Researcher: The target is the FAD assembly factor SdhE from Alphaproteobacteria: MKENLNNKDLIIKKLIYRSKYTGTKETDILLSNFVDAHIYDLTFEQLKTYQSILDTGDPRIWRLAIDNEISNDEKELYLLNMIKKSGNIND

The starting nanobody, numbered sequentially rather than by an antibody scheme, is: QLQLVESGGGLVQAGGSLRLSCTASGFSDIMGWFRQGPGKEREFVASISTILRNTYYADSVKGRFTISRDNAKNTLYLQMNSLKSEDTAVYYCAATRSPRRGHALRPEGYDYWGKGTRVTVSS

Modeller: All the structures and shifts in binding discussed here are predictions, not measurements.

Researcher: The binder's I51, in CDR2, only grazes the target's L10. Could I51→L cost the binder some of its grip?

Modeller: No, the predicted grip tightens. L51 rests against L10, I11 and K14 on a target helix. Leucine branches farther from the backbone than isoleucine, which probably helps it reach this largely greasy patch. This variant becomes the working design.

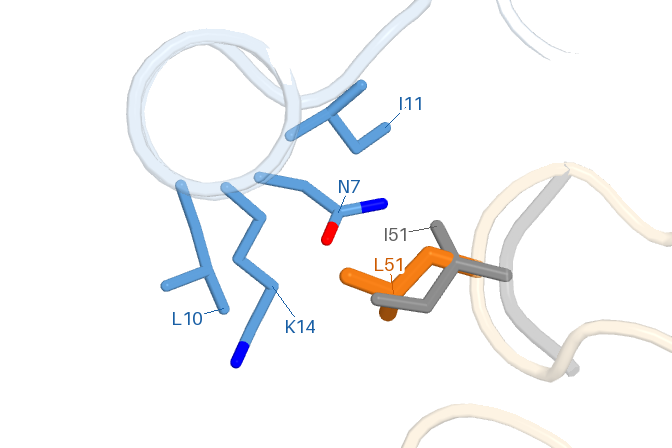
I51→L beside the target's N7, L10, I11 and K14, with the old side chain gray, the new one orange and target residues blue. Throughout, dashed lines are the polar contacts of just the one model drawn; the text follows the consensus of the predictions, so the two can differ.

Researcher: N54, also in CDR2, lies against the target's K48 and Q51, hydrogen-bonding to Q51 and the K48 backbone. Would N54→Y compromise the binder's hold?

Modeller: Yes, the modelled hold weakens. Tyrosine leans on the target's K48 and S52, and the binder's Y56 gains a hydrogen bond to the S52 backbone, but apparently that cannot replace the asparagine's bonds. N54 stays.

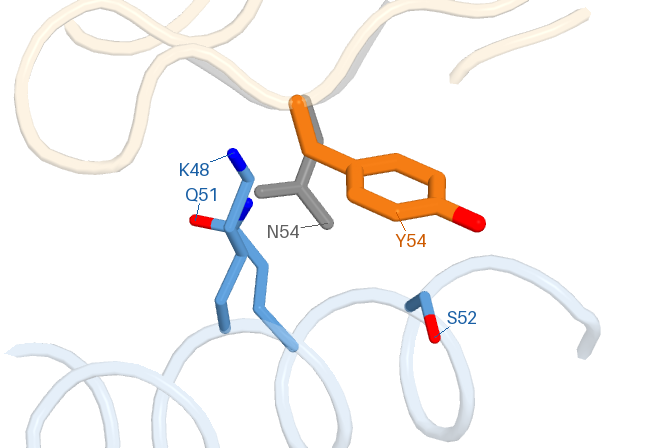
N54→Y with the target's K48, Q51 and S52.

Researcher: The binder's L51 sits against the target's L10, I11 and K14. Is L51→M affinity-enhancing, affinity-reducing or affinity-neutral?

Modeller: About affinity-neutral, as computed. Methionine covers the same residues, suggesting that either hydrophobic side chain can fill this spot. The working design keeps leucine.

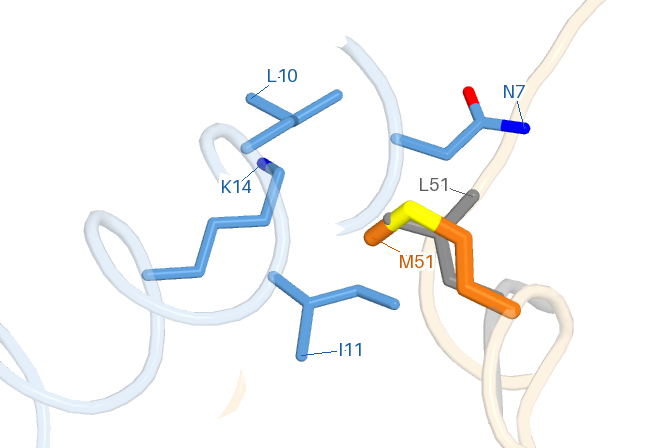
L51→M with the target's N7, L10, I11 and K14.

Researcher: In CDR3, A104 just brushes the target's D55. Could A104→P loosen the grip?

Modeller: Yes, the predicted grip loosens sharply. No reliable placement of the binder emerges, so there are no new contacts to interpret. Proline restricts the backbone and removes its amide hydrogen, and this loop may not tolerate that. Alanine stays.

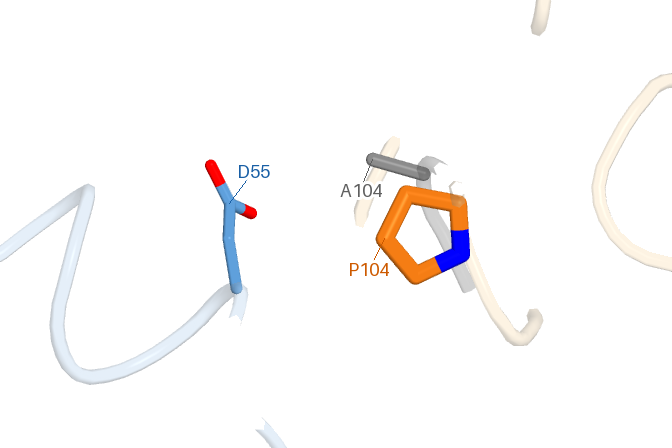
A104→P superimposed on the working design's pose, near the target's D55.

Researcher: Its neighbour in CDR3, L105, makes no lasting contact with the target. Would L105→T likely compromise the hold?

Modeller: Unlikely; the hold is expected to tighten. T105 has no lasting contact either, and the binder's L52 loses its packing against the target's F44, so the contacts do not explain the gain. The working design takes on T105 alongside L51.

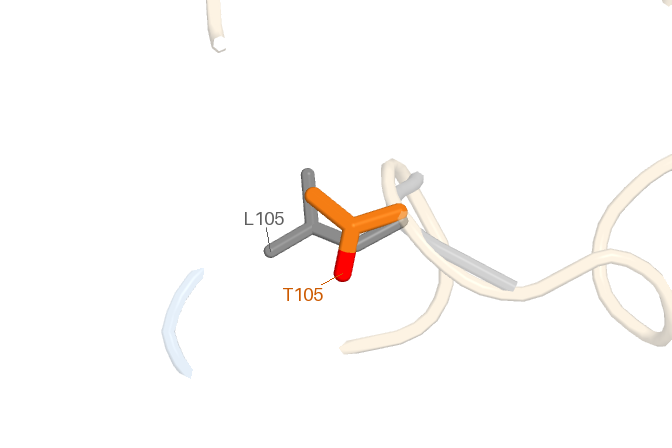
L105→T, with no target residue near enough to be drawn.

Researcher: I30, in CDR1, has no consistent partner on the target. How would you categorise I30→Y?

Modeller: Affinity-enhancing, by prediction. Y30 packs against the target's R18 and D55 and hydrogen-bonds to both. Elsewhere, the backbone of the binder's R53 gains a hydrogen bond to the target's K48, while the binder's N54 stops packing there. Tyrosine's reach and hydroxyl probably let an idle position bridge charged residues on separate helices. Y30 joins the working design.

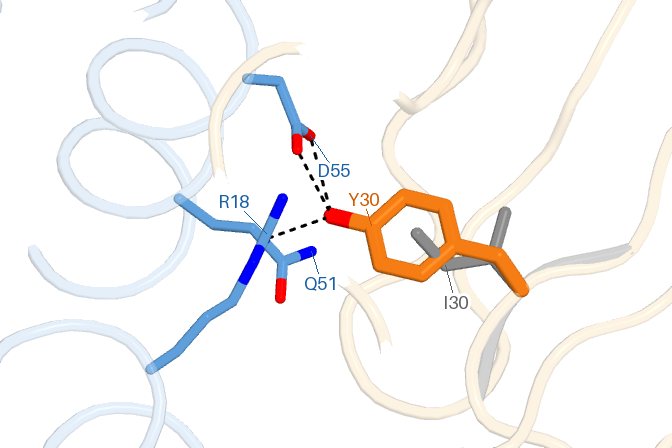
I30→Y with the target's R18, Q51 and D55.

Researcher: R101, in CDR3, forms salt bridges with the target's D28 and D58, hydrogen-bonds to its backbone at R18 and S19, and lies against its L31 and L54. Could R101→L cost some grip?

Modeller: Yes, a great deal in the prediction. L101 touches only the target's L54 and D58, and the binder shifts. Its F27 and D29 stop packing against the target's K14, as does its Y30 against the target's R18. Arginine seems to be an anchor whose charge and hydrogen bonds leucine cannot supply. R101 stays.

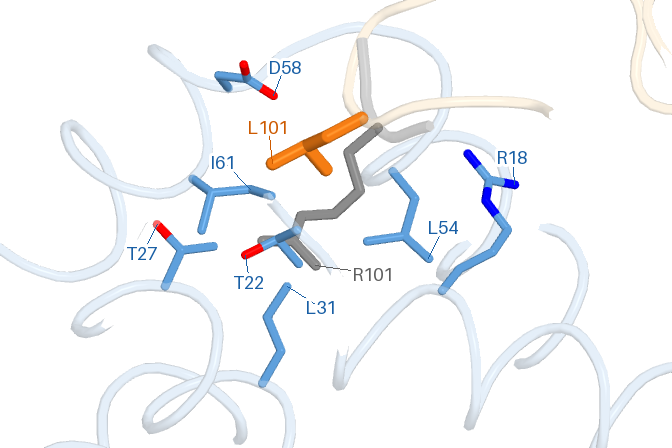
R101→L among the target's R18, T22, T27, L31, L54, D58 and I61.

Researcher: P99, in the same binder loop, rests on the target's R18. Would P99→R weaken the hold?

Modeller: Yes, the computed hold is far weaker, and the bound arrangement is too uncertain to describe. Possibly the loop needs proline's rigidity, or a positive charge is unwelcome beside the target's arginine. The working design retains P99.

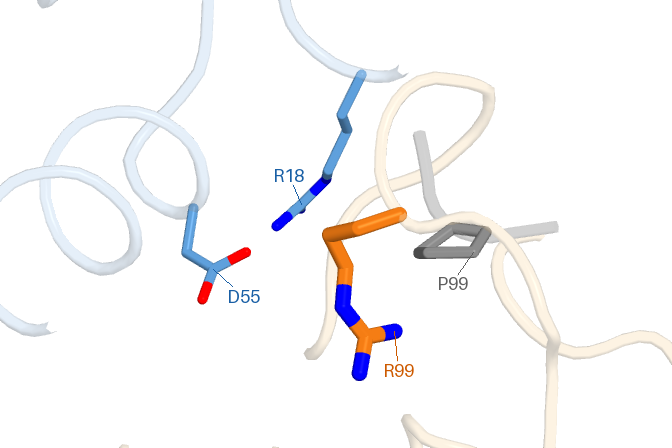
P99→R overlaid on the working design's pose, with the target's R18 and D55.

Researcher: Y56, at the end of CDR2, packs against the target's D55 and hydrogen-bonds to it. Which category does Y56→T fall into?

Modeller: Strongly affinity-reducing, as modelled. T56 keeps no stable contact, and the binder's F27 and Y30 lose their packing against the target's K14 and R18, respectively. Threonine also has a hydroxyl, but is probably too short to bring it to the aspartate. Y56 stays.

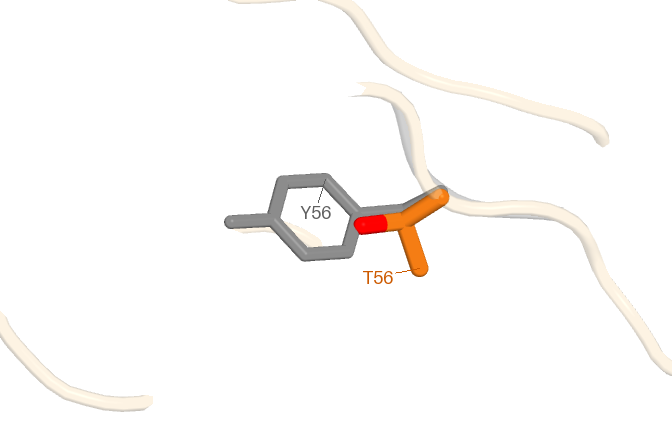
Y56→T, with the earlier binder overlaid on the variant's pose and no target residue close enough to draw.

Researcher: D29, in CDR1, lies against the target's K14 and forms a salt bridge with it. Could D29→L cost the binder some grip?

Modeller: Yes, the predicted grip slackens greatly, and no trustworthy pose remains. Leucine could in principle lie along lysine's carbon chain, but it cannot pair with the charged tip, which may be what matters. D29 is kept.

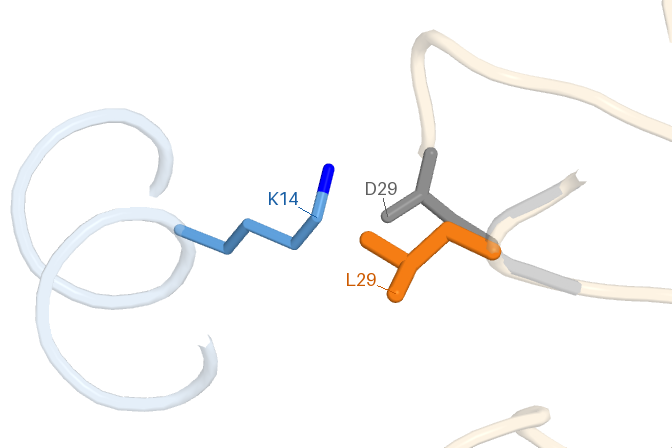
D29→L placed on the working design's pose, beside the target's K14.

Researcher: G102, in CDR3, makes a backbone-to-backbone hydrogen bond with the target's L54. Is G102→M likely to compromise the hold?

Modeller: Yes, a weaker hold is expected. That bond disappears, and methionine only skims the target's R18, L54, D55 and T56. The binder's H103 gains a backbone bond to the target's D55 and its N54 packs against the target's K48, but its Y30 stops packing against the target's R18. A side chain here probably prevents the close approach that glycine allows. G102 stays.

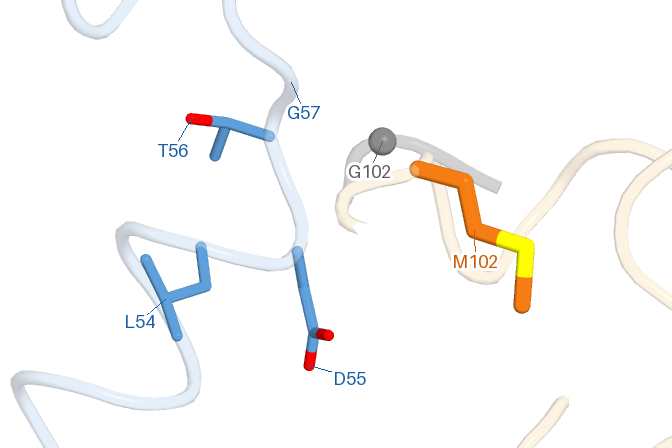
G102→M with the target's L54, D55, T56 and G57.

Researcher: In the working design, the binder's A104 now nestles against the target's D55. Does A104→Y enhance affinity, reduce it or leave it alone?

Modeller: It reduces predicted affinity severely, leaving the binder without a dependable position. The ring may simply not fit. Since proline also fares badly, this spot seems to suit a small residue with an ordinary backbone. A104 remains.

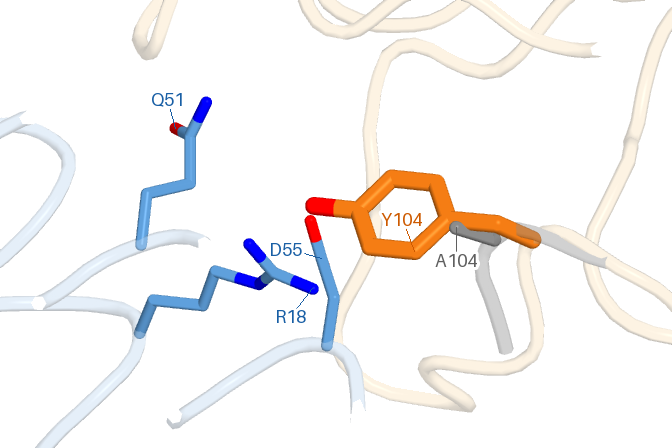
A104→Y superimposed on the working design's pose, with the target's R18, Q51 and D55.

Researcher: Back at the binder's G102, with its backbone bond to the target's L54, could G102→N loosen the grip?

Modeller: Yes, the modelled grip loosens. N102 meets the target's G57, and the binder's H103 gains a hydrogen bond to the target's R18, but the backbone bond is lost again. Polar and greasy replacements both forfeit it, which suggests that having no side chain is the advantage. Glycine is retained.

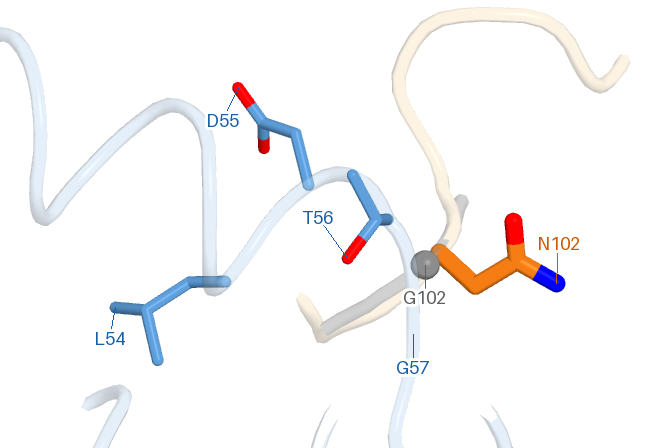
G102→N with the target's L54, D55, T56 and G57.

Researcher: The binder's R101 pairs with the target's D28 and D58, besides its backbone bonds and leucine contacts. Would R101→F compromise the hold?

Modeller: Yes, the hold is predicted to weaken. F101 lies against the target's L54, G57, P59 and W62, without arginine's polar bonds. Other contacts reshuffle: the binder's Y30, for example, gains a hydrogen bond to the target's Q51 but stops packing against R18. The ring's broader packing may explain why the loss is milder than with leucine, yet neither substitutes for the charge. R101 stays.

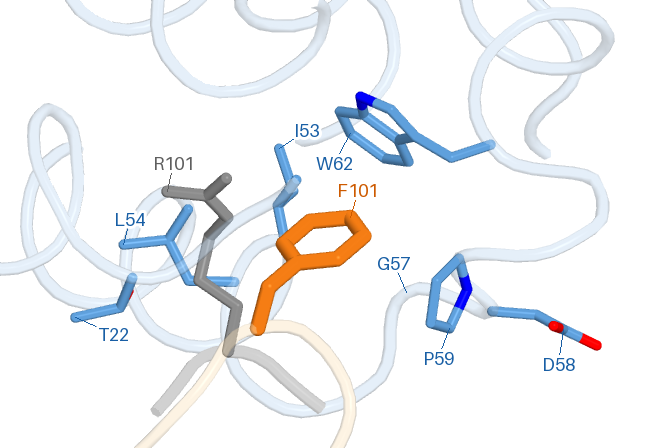
R101→F among the target's T22, I53, L54, G57, D58, P59 and W62.

Researcher: The binder's D29 packs and forms a salt bridge with the target's K14. How would you categorise D29→N?

Modeller: Heavily affinity-reducing in the prediction, with no credible pose to inspect. Asparagine keeps roughly the shape of aspartate but lacks its charge. Together with the leucine variant, that points to the salt bridge as the likely requirement. The working design keeps D29.

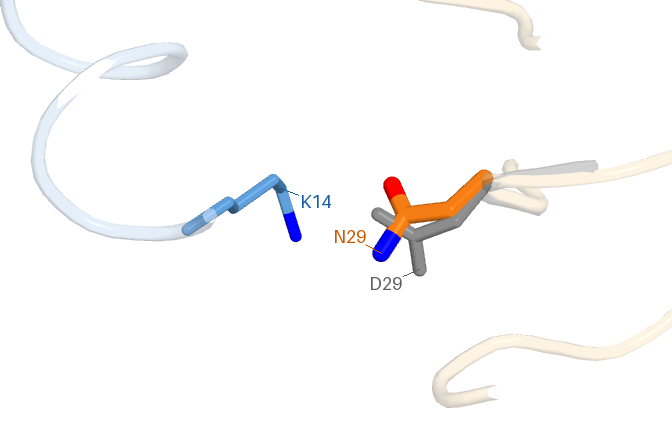
D29→N overlaid on the working design's pose, beside the target's K14.

Researcher: The binder's N54 still hydrogen-bonds to the target's Q51 and K48 backbone. Could N54→T cost some grip?

Modeller: Yes, the computed grip is far looser, and where the binder would sit is unclear. Threonine is polar, but shorter and branched near the backbone. With tyrosine also losing ground, the geometry of asparagine's amide probably matters. N54 stays.

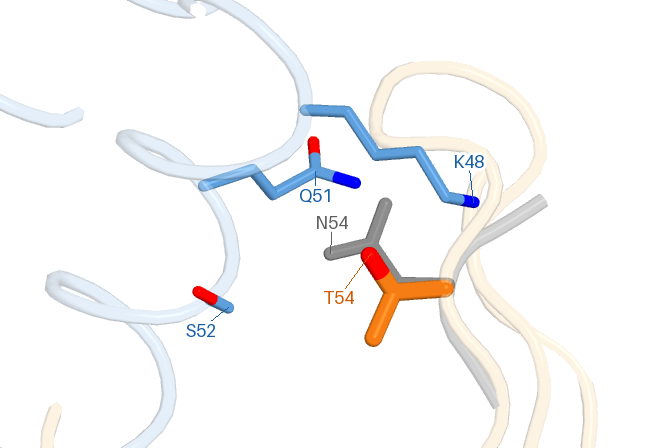
N54→T placed on the working design's pose, with the target's K48, Q51 and S52.

Researcher: Which design comes out best overall?

Modeller: The one carrying I30→Y, I51→L and L105→T. It is predicted to bind far better than the start, and its interface is modelled with confidence. Its sequence is: QLQLVESGGGLVQAGGSLRLSCTASGFSDYMGWFRQGPGKEREFVASISTLLRNTYYADSVKGRFTISRDNAKNTLYLQMNSLKSEDTAVYYCAATRSPRRGHATRPEGYDYWGKGTRVTVSS

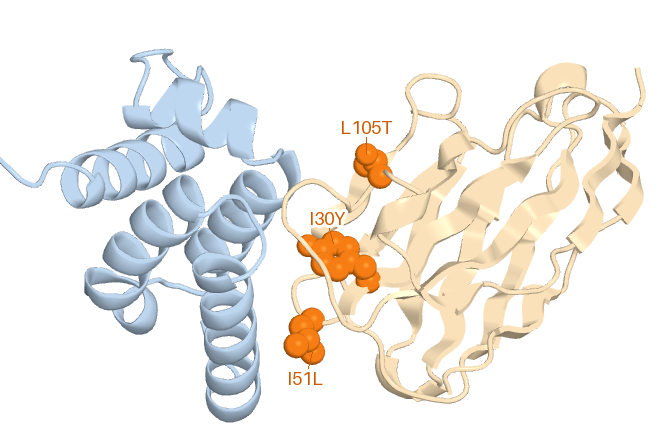
The whole final complex, with the target pale blue, the binder pale orange and the side chains changed by I30→Y, I51→L and L105→T as orange spheres.

Researcher: What does this target want from a binder?

Modeller: The predictions favor matched charges: aspartate at binder position 29 for the target's K14, and arginine at 101 for its D28 and D58. They favor tyrosines at 30 and 56, both reaching the target's D55 and the former also its R18, and asparagine at 54 for its Q51 and K48 backbone. Leucine at 51, or about equally methionine, suits the patch around the target's L10 and I11, and the binder's L52 extends that packing to the target's F44.

In CDR3, they favor proline at 99, glycine at 102 and alanine at 104, with threonine preferred to leucine at 105 for reasons the contacts leave open. They argue against neutralising either salt-bridging residue, shortening the binder's Y56, swapping out the amide at 54, or crowding CDR3 where it runs close to the target.